Engineer: The target is a ChsH2 C-terminal OB-fold domain-containing protein from Thermodesulfobacteriota, possibly just one domain of it.

Target sequence: MAEISDKDEVLFPELFNVDKEGRVRLVAGYSKESNNWTFPKYLADPVSFSDEVEERLLSPTGELHSFTVVRRSMPEFPVPYALALVDFPEGVRVMAQVETNDPEGLKIGQRMGVTVGTVKKSKDGKDVKSYKFVPVNN

Starting minibinder, 69 residues: SEDFFLYLLLAVQQVLNAAQQKGIDKEKIKEEVEEVFEIMKENSKDDPEKSELLEELKEDILKLIDAMN

Predicted starting complex, target first:
């Protein structure tokens, strides 16, 4: 499902990982000292103030906490789209667009995975891709 | 213009991170998001259409935050 070609412009490529099967996970910071997670990774852990922060992947799914449907935006952002807050098991809340044909049909509490998809158009009209949430069926 | 989406997403995400780390309540989060948007609107004041759209997006993000528990 997640498709990135060499021709695609990618926004925030450092914030997500795509494995060879096309599965997408967000890249977070983790401190062993405090057991604290952040997204994105900070240079130092805000809890312990340690600079021993390492990259780790967030869980592949989280829970939809809240969303809104954006119906008017700059021309480079096709509307409508859903903008969501998703809670990951690591205690990190992340905001992103949702990849869905039915933004109005999202349900608070549903499982959400991570994918790569178009988040905006460039000035040349080409897709700009980045991480997005996607509903996951149980 | 290409920087707009990048700056907005990162700024709002960092407000959310700070709220989780410090236990900042919903009303403080909303205030900080409003401050982010005021800066962006000031940088776009020569473009009234962009300023209006920023206000609409701000209201959508504030609704998103207001829906938090």
């Amino acid at each position: 499902m997640a498709e990135i070609s060499d021709k695609d412009e990618v926004l925030f490529p450092e914030l997500f990982n795509v494995d060879k099967e096309g599965r997408v996970r967000l890249v977070a910071g983790y401190s062993k000292e405090s057991n604290n997670w952040t997204f994105p990774k900070y240079l130092a852990d805000p809890v312990s103030f340690s600079d021993e922060v390492e990259e780790r992947l967030l869980s592949p799914t989280g829970e939809l906490h809240s969303f809104t449907v954006v119906r008017r935006s700059m021309p480079e952002f096709p509307v409508p789209y859903a903008l969501a807050l998703v809670d990951f098991p690591e205690g990190v809340r992340v905001m992103a667009q949702v990849e869905t044909n039915d933004p109005e049909g999202l349900k608070i509490g549903q499982r959400m995975g991570v994918t790569v998809g178009t988040v905006k158009k460039s000035k040349d009209g080409k897709d700009v891709k980045s991480y997005k949430f996607v509903p996951v069926n149980n | 213009s290409e920087d707009f989406f990048l700056y907005l997403l990162l700024a709002v995400q960092q407000v959310l991170n700070a709220a989780q780390q410090k236990g900042i309540d919903k009303e403080k989060i909303k205030e900080e998001v409003e401050e982010v948007f005021e800066i962006m609107k000031e940088n776009s004041k020569d473009d009234p259409e962009k300023s209006e759209l920023l206000e609409e997006l701000k209201e959508d993000i504030l609704k998103l935050i207001d829906a938090m528990n």

How does the binder sit?

Analyst: Nothing here is measured in a lab; the structures and the effect of every change are computed predictions. The binder uses two helices. On helix 1, Leu6, Leu9 and Leu10 gather around target Phe12, while Gln13, Asn17 and Gln20 hydrogen-bond to the target's backbone. On helix 3, Leu53 rests against the target loop from Arg72 to Met74, and Leu64 nestles among strand residues including target Phe67, Leu83, Leu85 and Met95. Each variant is compared with the template, meaning the best design so far.

Engineer: What about Glu2→Asp with Glu56→Asn?

Analyst: Binder Glu2 lies near the like charge of target Glu9, and Glu56 forms a salt bridge with target Arg72. Predicted binding is about the same, so the template stays. Asp2 grazes target Lys123 and Asn56 has no lasting contact, suggesting that this salt bridge is dispensable.

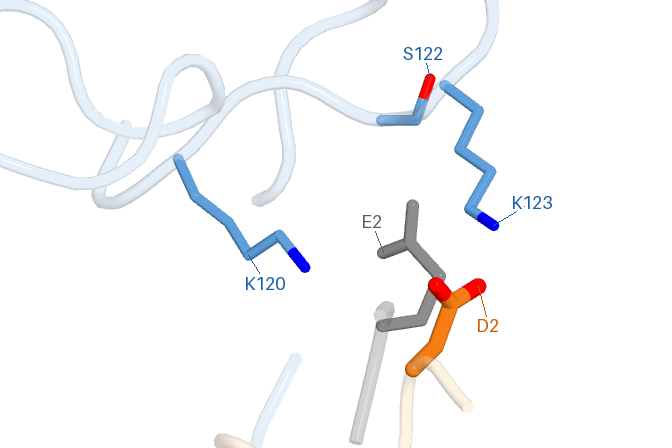
Glu2→Asp near target Lys120, Ser122 and Lys123, with the old side chain gray, the new one orange and target residues blue. Only one of the repeated predictions is pictured each time, with dashes for its possible hydrogen bonds; the text follows the consensus of the predictions, so the two can differ.

Engineer: And Ser1→Tyr with Leu10→Ile?

Analyst: Ser1 only brushes target Glu76 and Lys120, while Leu10 leans on target Phe12. The pair is predicted to weaken binding and is dropped. Tyr1 finds no steady partner, Ile10 still meets Phe12, and binder Lys50 and Ile61 lose their packing. The contacts don't reveal which substitution is responsible.

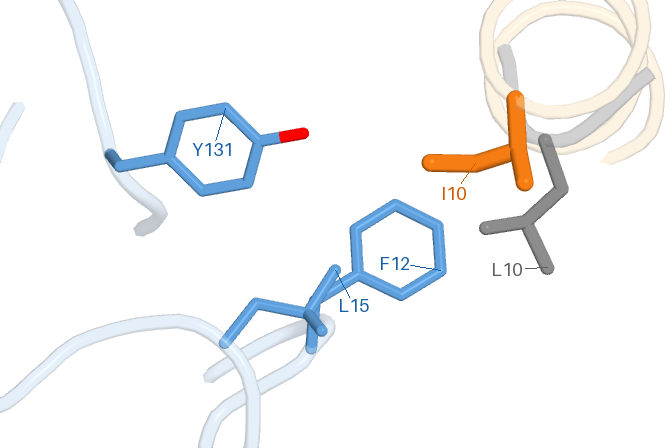
Leu10→Ile beside target Phe12, Leu15 and Tyr131.

Engineer: What happens with Leu64→Asn and Met68→His?

Analyst: Leu64 occupies its largely hydrophobic patch on the strands, and Met68 covers target His65 and Leu85. The modelled interface deteriorates. Asn64 hydrogen-bonds to target Ser66 and Thr68 but no longer packs against Leu83, Ala84 or Met95, and His68 keeps only target His65. The new polar bonds probably cannot repay the lost nonpolar burial.

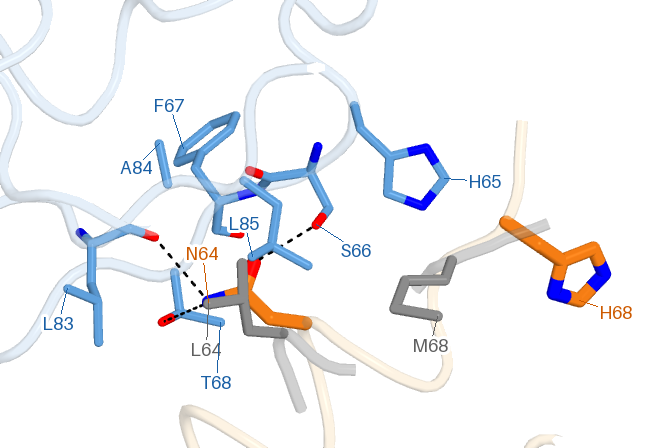
Leu64→Asn and Met68→His against target His65 to Thr68 and Leu83 to Leu85.

Engineer: How do Glu2→Leu and Glu52→Asp fare?

Analyst: Glu2 sits near target Glu9, and Glu52 hardly reaches target Arg72. The prediction is essentially level, and neither is kept. Leu2 makes no stable contact and Asp52 remains marginal, so relieving the like-charge pairing seems to offer little.

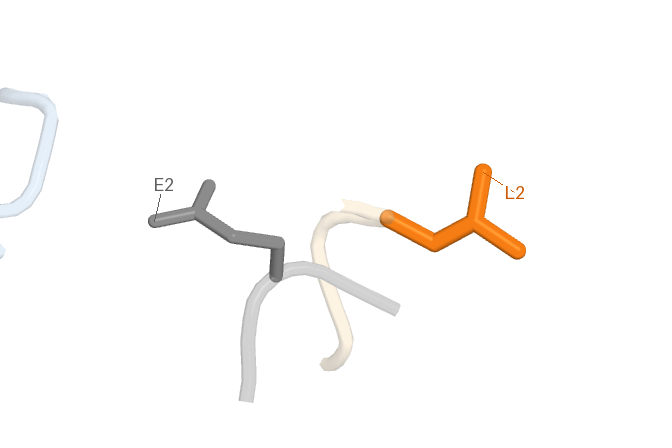
Glu2→Leu, with the old binder laid onto the new pose and no target residue close enough to draw.

Engineer: What about Asn17→Thr with Ala67→Gly?

Analyst: Asn17 hydrogen-bonds to target Tyr42 and the Phe39 backbone; Ala67 skims target His65 and Ser66. This variant is predicted to bind more tightly and becomes the template. Thr17 keeps the backbone bond and packs against target Thr38, Phe39 and Tyr42, while Gly67 stays peripheral. Threonine's combination of hydroxyl and methyl may suit this aromatic neighborhood, though its effect isn't isolated.

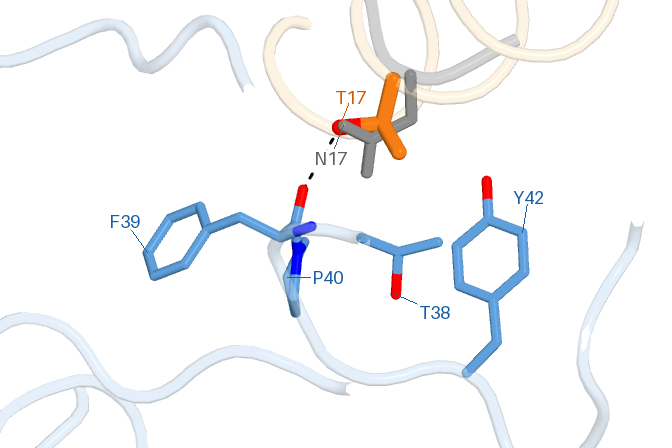
Asn17→Thr among target Thr38, Phe39, Pro40 and Tyr42.

Engineer: And Phe5→Glu with Glu52→Tyr?

Analyst: In this template, Phe5 touches target Met74 and Phe77, and Glu52 forms a salt bridge with target Arg72. The modelled interface improves, and both substitutions carry forward. Glu5 hydrogen-bonds to target Ser73 while still touching Phe77. Tyr52 both lies against Arg72 and hydrogen-bonds to it, as binder Glu56 loses its salt bridge. Either new residue could help by combining packing with a polar bond.

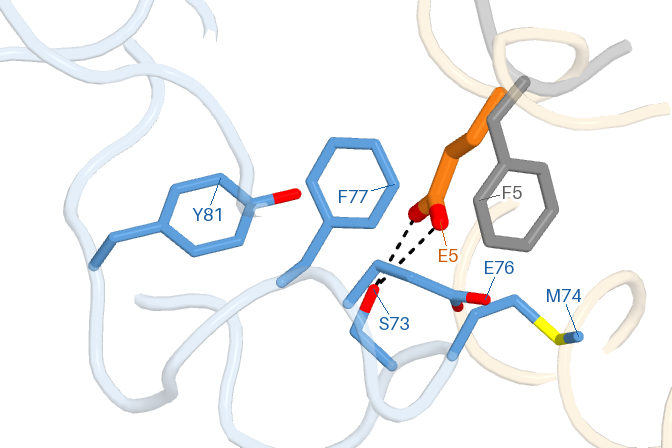
Phe5→Glu near target Ser73, Met74, Phe77 and Tyr81.

Engineer: What do Glu5→Tyr and Leu54→Phe do?

Analyst: Glu5 has those contacts with target Ser73 and Phe77, whereas Leu54 has no steady one. The variant comes out behind in the prediction. Tyr5 meets target Met74 and Phe77 without the Ser73 bond, which may explain the decline. Phe54 stays off the target but could disturb the binder's own packing.

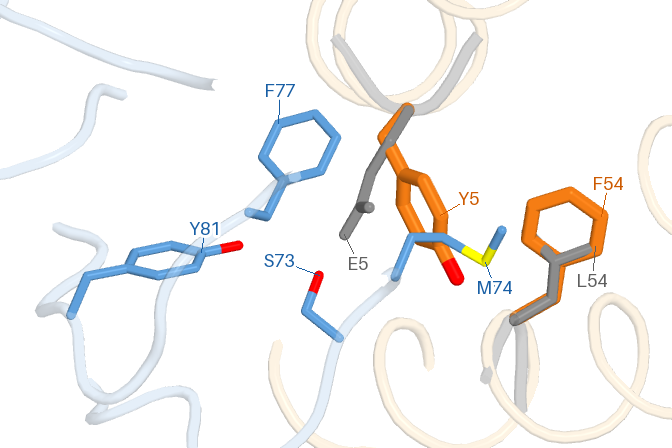
Glu5→Tyr and Leu54→Phe, with target Ser73, Met74, Phe77 and Tyr81.

Engineer: How about Tyr52→Leu with Leu57→Ser?

Analyst: Tyr52 holds target Arg72, and Leu57 just reaches target Tyr81. These substitutions are expected to reduce affinity sharply. Neither new residue engages the target, and binder Glu5 loses its bond to target Ser73. Releasing Arg72 is a plausible cause, although serine could also destabilize helix 3.

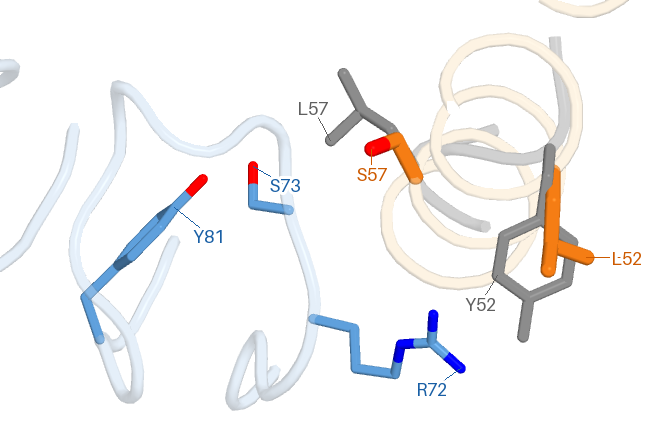
Tyr52→Leu and Leu57→Ser, with target Arg72, Ser73 and Tyr81.

Engineer: And Val12→Trp with Leu53→Ile?

Analyst: Val12 sits on target Met95, and Leu53 spans target Arg72, Ser73 and Met74. The variant is predicted to bind far more weakly. Trp12 scarcely contacts Met95 despite its size, and Ile53 lets go of Arg72. Tryptophan may be too bulky for the space that valine fills.

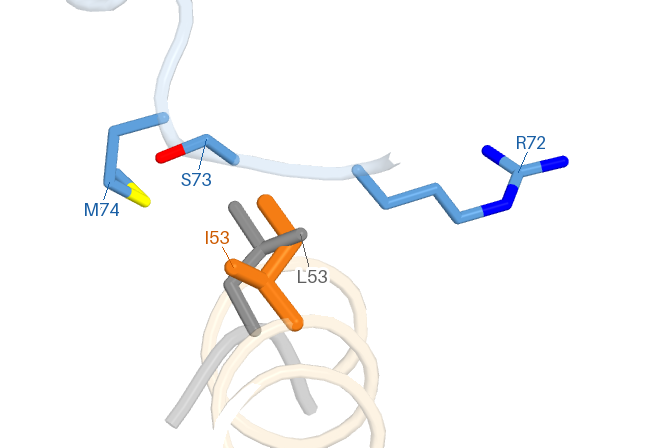
Leu53→Ile beside target Arg72, Ser73 and Met74.

Engineer: What about Leu6→Val, Leu9→Met and Gly67→Val together?

Analyst: Leu6 contacts target Leu11, Phe12, Phe77, Val119 and Lys120. Leu9 now lies on target Leu83 and Met95, and Gly67 is at the rim. The combination is predicted to weaken binding. Val6 loses Val119 and Lys120, while Met9 keeps both partners and Val67 remains marginal. Shorter reach at position 6 is the likeliest explanation.

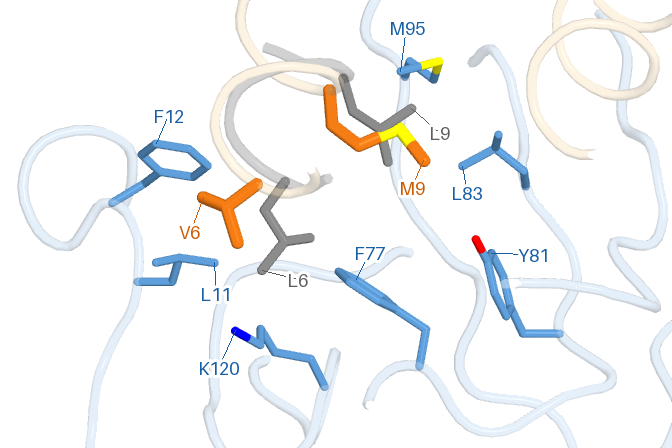
Leu6→Val and Leu9→Met among target Leu11, Phe12, Phe77, Leu83, Met95 and Lys120.

Engineer: What if Leu53→Ile comes with Gln21→Ile?

Analyst: Leu53 rests on its target loop; Gln21 hydrogen-bonds to target Asn36 and the Trp37 backbone and touches Pro46. Expected affinity hardly moves, so the template stands. Ile21 retains only Pro46, suggesting those bonds are optional. Ile53 keeps all three loop contacts here, which points toward Trp12 as the main problem in the earlier pairing.

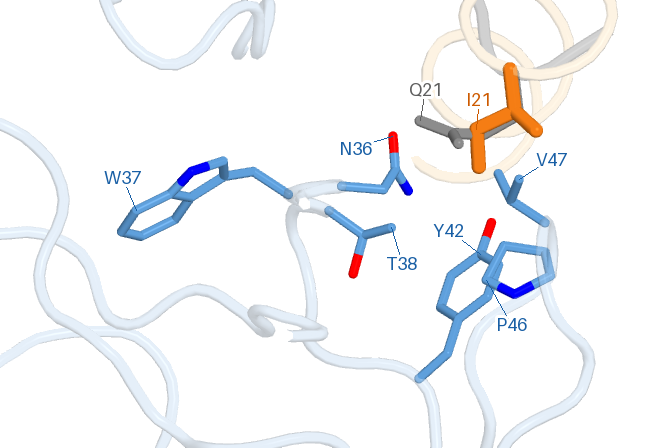
Gln21→Ile near target Asn36, Trp37 and Pro46.

Engineer: How do Phe4→Tyr and Met68→Asp compare?

Analyst: Phe4 touches target Met74, and Met68 lies over target His65 and Leu85. The modelled interface deteriorates greatly. Tyr4 preserves its contact, but Asp68 disengages, and binder Asn69 shifts from target His65 toward Phe67 and Ile108. A short, charged side chain probably cannot replace methionine's nonpolar cover.

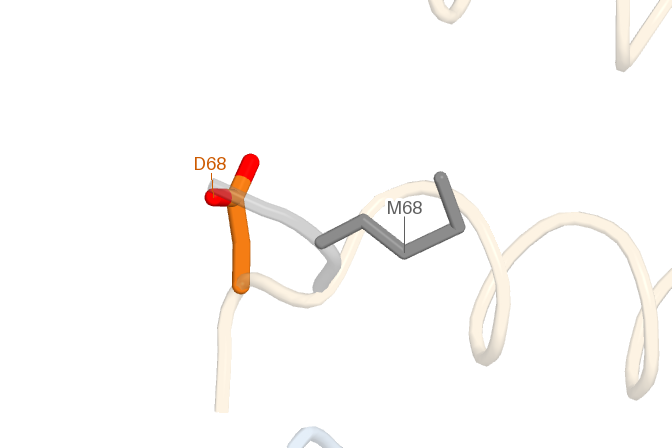
Met68→Asp, with the old binder laid onto the new pose and no target residue near enough to show.

Engineer: And Glu5→Tyr with Tyr7→Lys?

Analyst: Glu5 bonds to target Ser73, while Tyr7 lies against target Leu11 and Phe12. This pair is expected to reduce affinity. Tyr5 contacts target Leu11, Phe77 and Lys120, and Lys7 has no steady partner. Both Tyr5 variants lose the Ser73 bond, but removing the aromatic ring at position 7 may matter too.

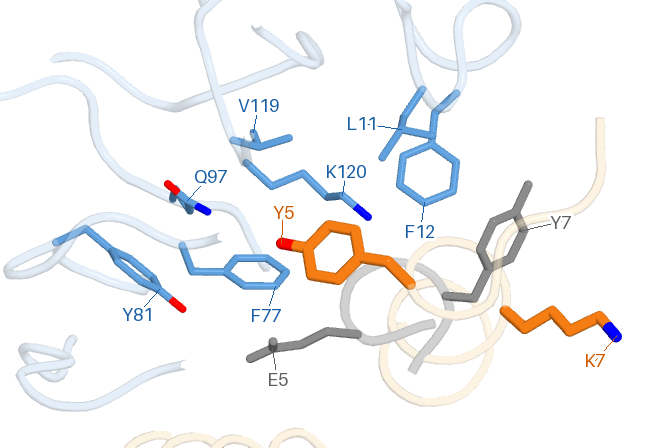
Glu5→Tyr and Tyr7→Lys, with target Leu11, Phe12, Phe77 and Lys120.

Engineer: What comes of Asp3→Asn with Asp60→Ser?

Analyst: Asp3 touches target Leu11 and forms a salt bridge with Lys120, close to the negative Glu9. Asp60 rests on target Val70. Predicted binding is about unchanged, and neither is adopted. Asn3 hydrogen-bonds to both Glu9 and Lys120, while Ser60 makes only glancing contact. A gain and a loss may cancel, or both may be minor.

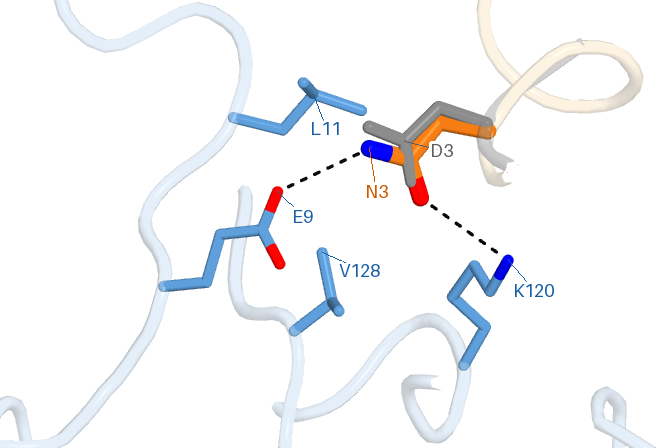
Asp3→Asn beside target Glu9, Leu11 and Lys120.

Engineer: What about Asp3→Ser, Leu53→Tyr and Leu64→Arg?

Analyst: Asp3 pairs with target Lys120, Leu53 meets the target's Arg72 loop, and Leu64 fills the hydrophobic strand patch. The variant comes out far behind in the prediction. Its placement is too uncertain to read contacts from. Burying arginine's charge at position 64 is a reasonable suspect, but the other two cannot be excluded.

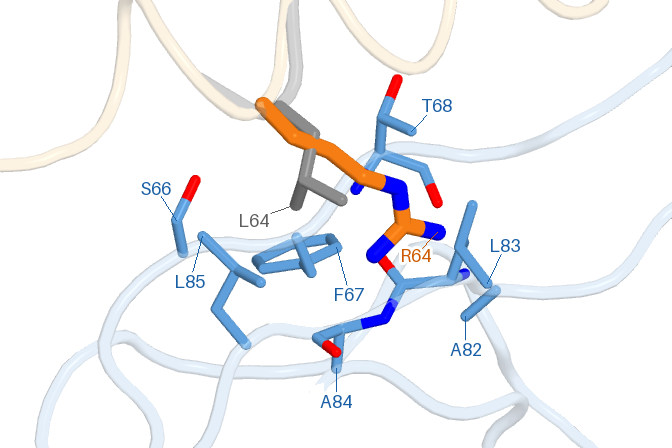
Leu64→Arg, with the variant laid onto the earlier design's pose, near target Ser66 to Thr68 and Leu83 to Leu85.

Engineer: And Asp3→Glu with Ala18→Ile?

Analyst: Asp3 has its bridge to target Lys120, and Ala18's backbone bonds to target Tyr42. The result is predicted to bind more weakly. Glu3 loses the bridge yet stays near target Glu9, and Ile18 trades the bond for packing on Tyr42. Keeping the repulsion without the compensating attraction may be the cost.

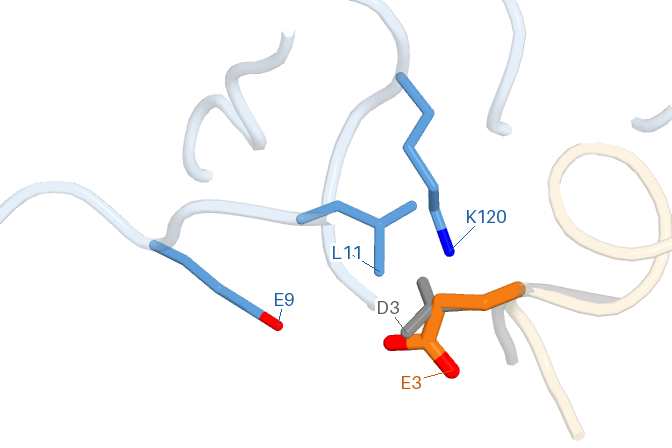
Asp3→Glu beside target Glu9, Leu11 and Lys120.

Engineer: How do Leu53→Met and Met68→Arg fare?

Analyst: Leu53 spans target Arg72 to Met74, and Met68 covers target His65 and Leu85. The modelled interface deteriorates. Met53 loses Arg72, Arg68 finds no lasting contact, and binder Asn69 loses its backbone bond to His65. Histidine, aspartate and arginine at position 68 all give up Leu85, suggesting that contact matters, though each comes with another substitution.

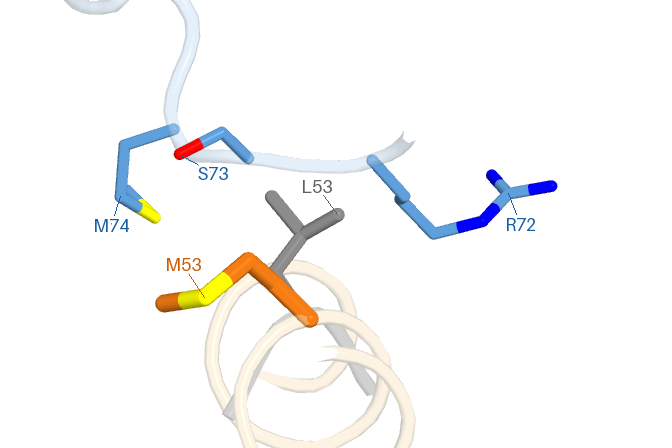
Leu53→Met against target Arg72, Ser73 and Met74.

Engineer: What about Asp3→Asn, Leu10→Gln and Leu64→Met?

Analyst: Asp3 sits by target Glu9, Leu11 and Lys120, Leu10 on target Phe12, and Leu64 in the strand patch. The trio is predicted to strengthen binding and becomes the template. Asn3 bonds to Lys120 without the repulsion, Gln10 keeps Phe12 and adds a hydrogen bond to target Tyr131, and Met64 retains all of leucine's partners. Since Asp3→Asn appeared in a level variant, the other two may contribute more, but neither is isolated.

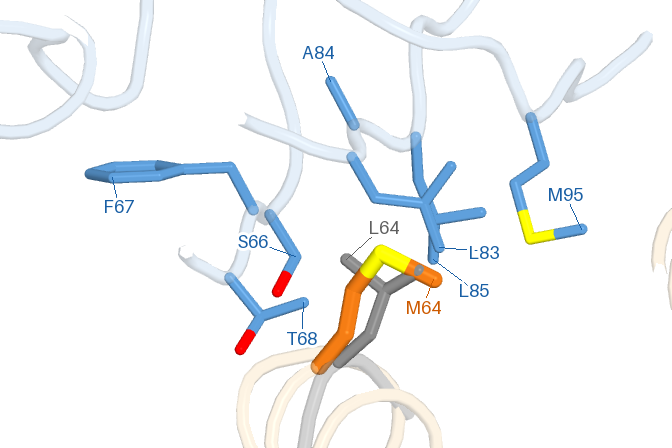
Leu64→Met among target Ser66, Phe67, Leu83, Leu85 and Met95.

Engineer: And Ala18→Ile with Gln21→Ile?

Analyst: Ala18 now only grazes target Tyr42, and Gln21 bonds to target Asn36 and Trp37. The prediction shows no real change, so neither is kept. Ile18 lies against Tyr42 and Ile21 against target Pro46. This edge appears to accept packing in place of hydrogen bonds.

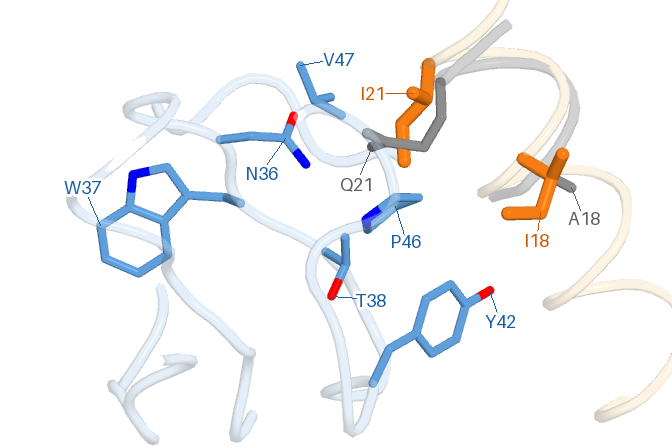
Gln21→Ile and Ala18→Ile, with target Asn36, Trp37, Tyr42 and Pro46.

Engineer: Which design is best overall?

Analyst: The one carrying Asp3→Asn, Phe5→Glu, Leu10→Gln, Asn17→Thr, Glu52→Tyr, Leu64→Met and Ala67→Gly. It comes out far ahead of the start in the prediction, with a confidently modelled interface.

Final sequence: SENFELYLLQAVQQVLTAAQQKGIDKEKIKEEVEEVFEIMKENSKDDPEKSYLLEELKEDILKMIDGMN

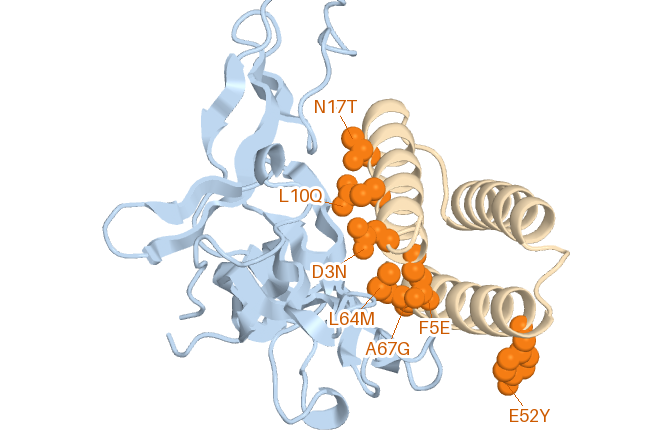
The whole final complex, with the target pale blue, the binder pale orange and side chains that differ from the start as orange spheres.

Engineer: So what does this target want from a binder?

Analyst: The predictions favor well-fitted nonpolar anchors, though substitutions come in groups and individual roles are inferred. On the binder, that means methionine or leucine at 64 for the strand patch, methionine at 68 over target His65 and Leu85, leucine's reach at 6, a compact valine at 12 on target Met95, and leucine or possibly isoleucine at 53.

Around these, they favor side chains that both pack and hydrogen-bond: Gln10 at target Phe12 and Tyr131, Thr17 at target Phe39 and Tyr42, and Asn3 at target Leu11 and Lys120. Tyr52 and Glu5 are favored as a pair, although in the final model Tyr52 keeps only its bond to target Arg72, and Glu5 only its packing on target Phe77. Binder Gln13 and Gln20 bond to the target's backbone, but no variant tests them. Positions 2, 18, 21, 56 and 60 appear more forgiving.

The predictions argue against polar or charged residues at 64 and 68, great bulk at 12, a shorter side chain at 6, tyrosine in place of Glu5, and stripping Tyr52 and Leu57 together. Extra hydrogen bonds seem to help when the hydrophobic packing beside them survives.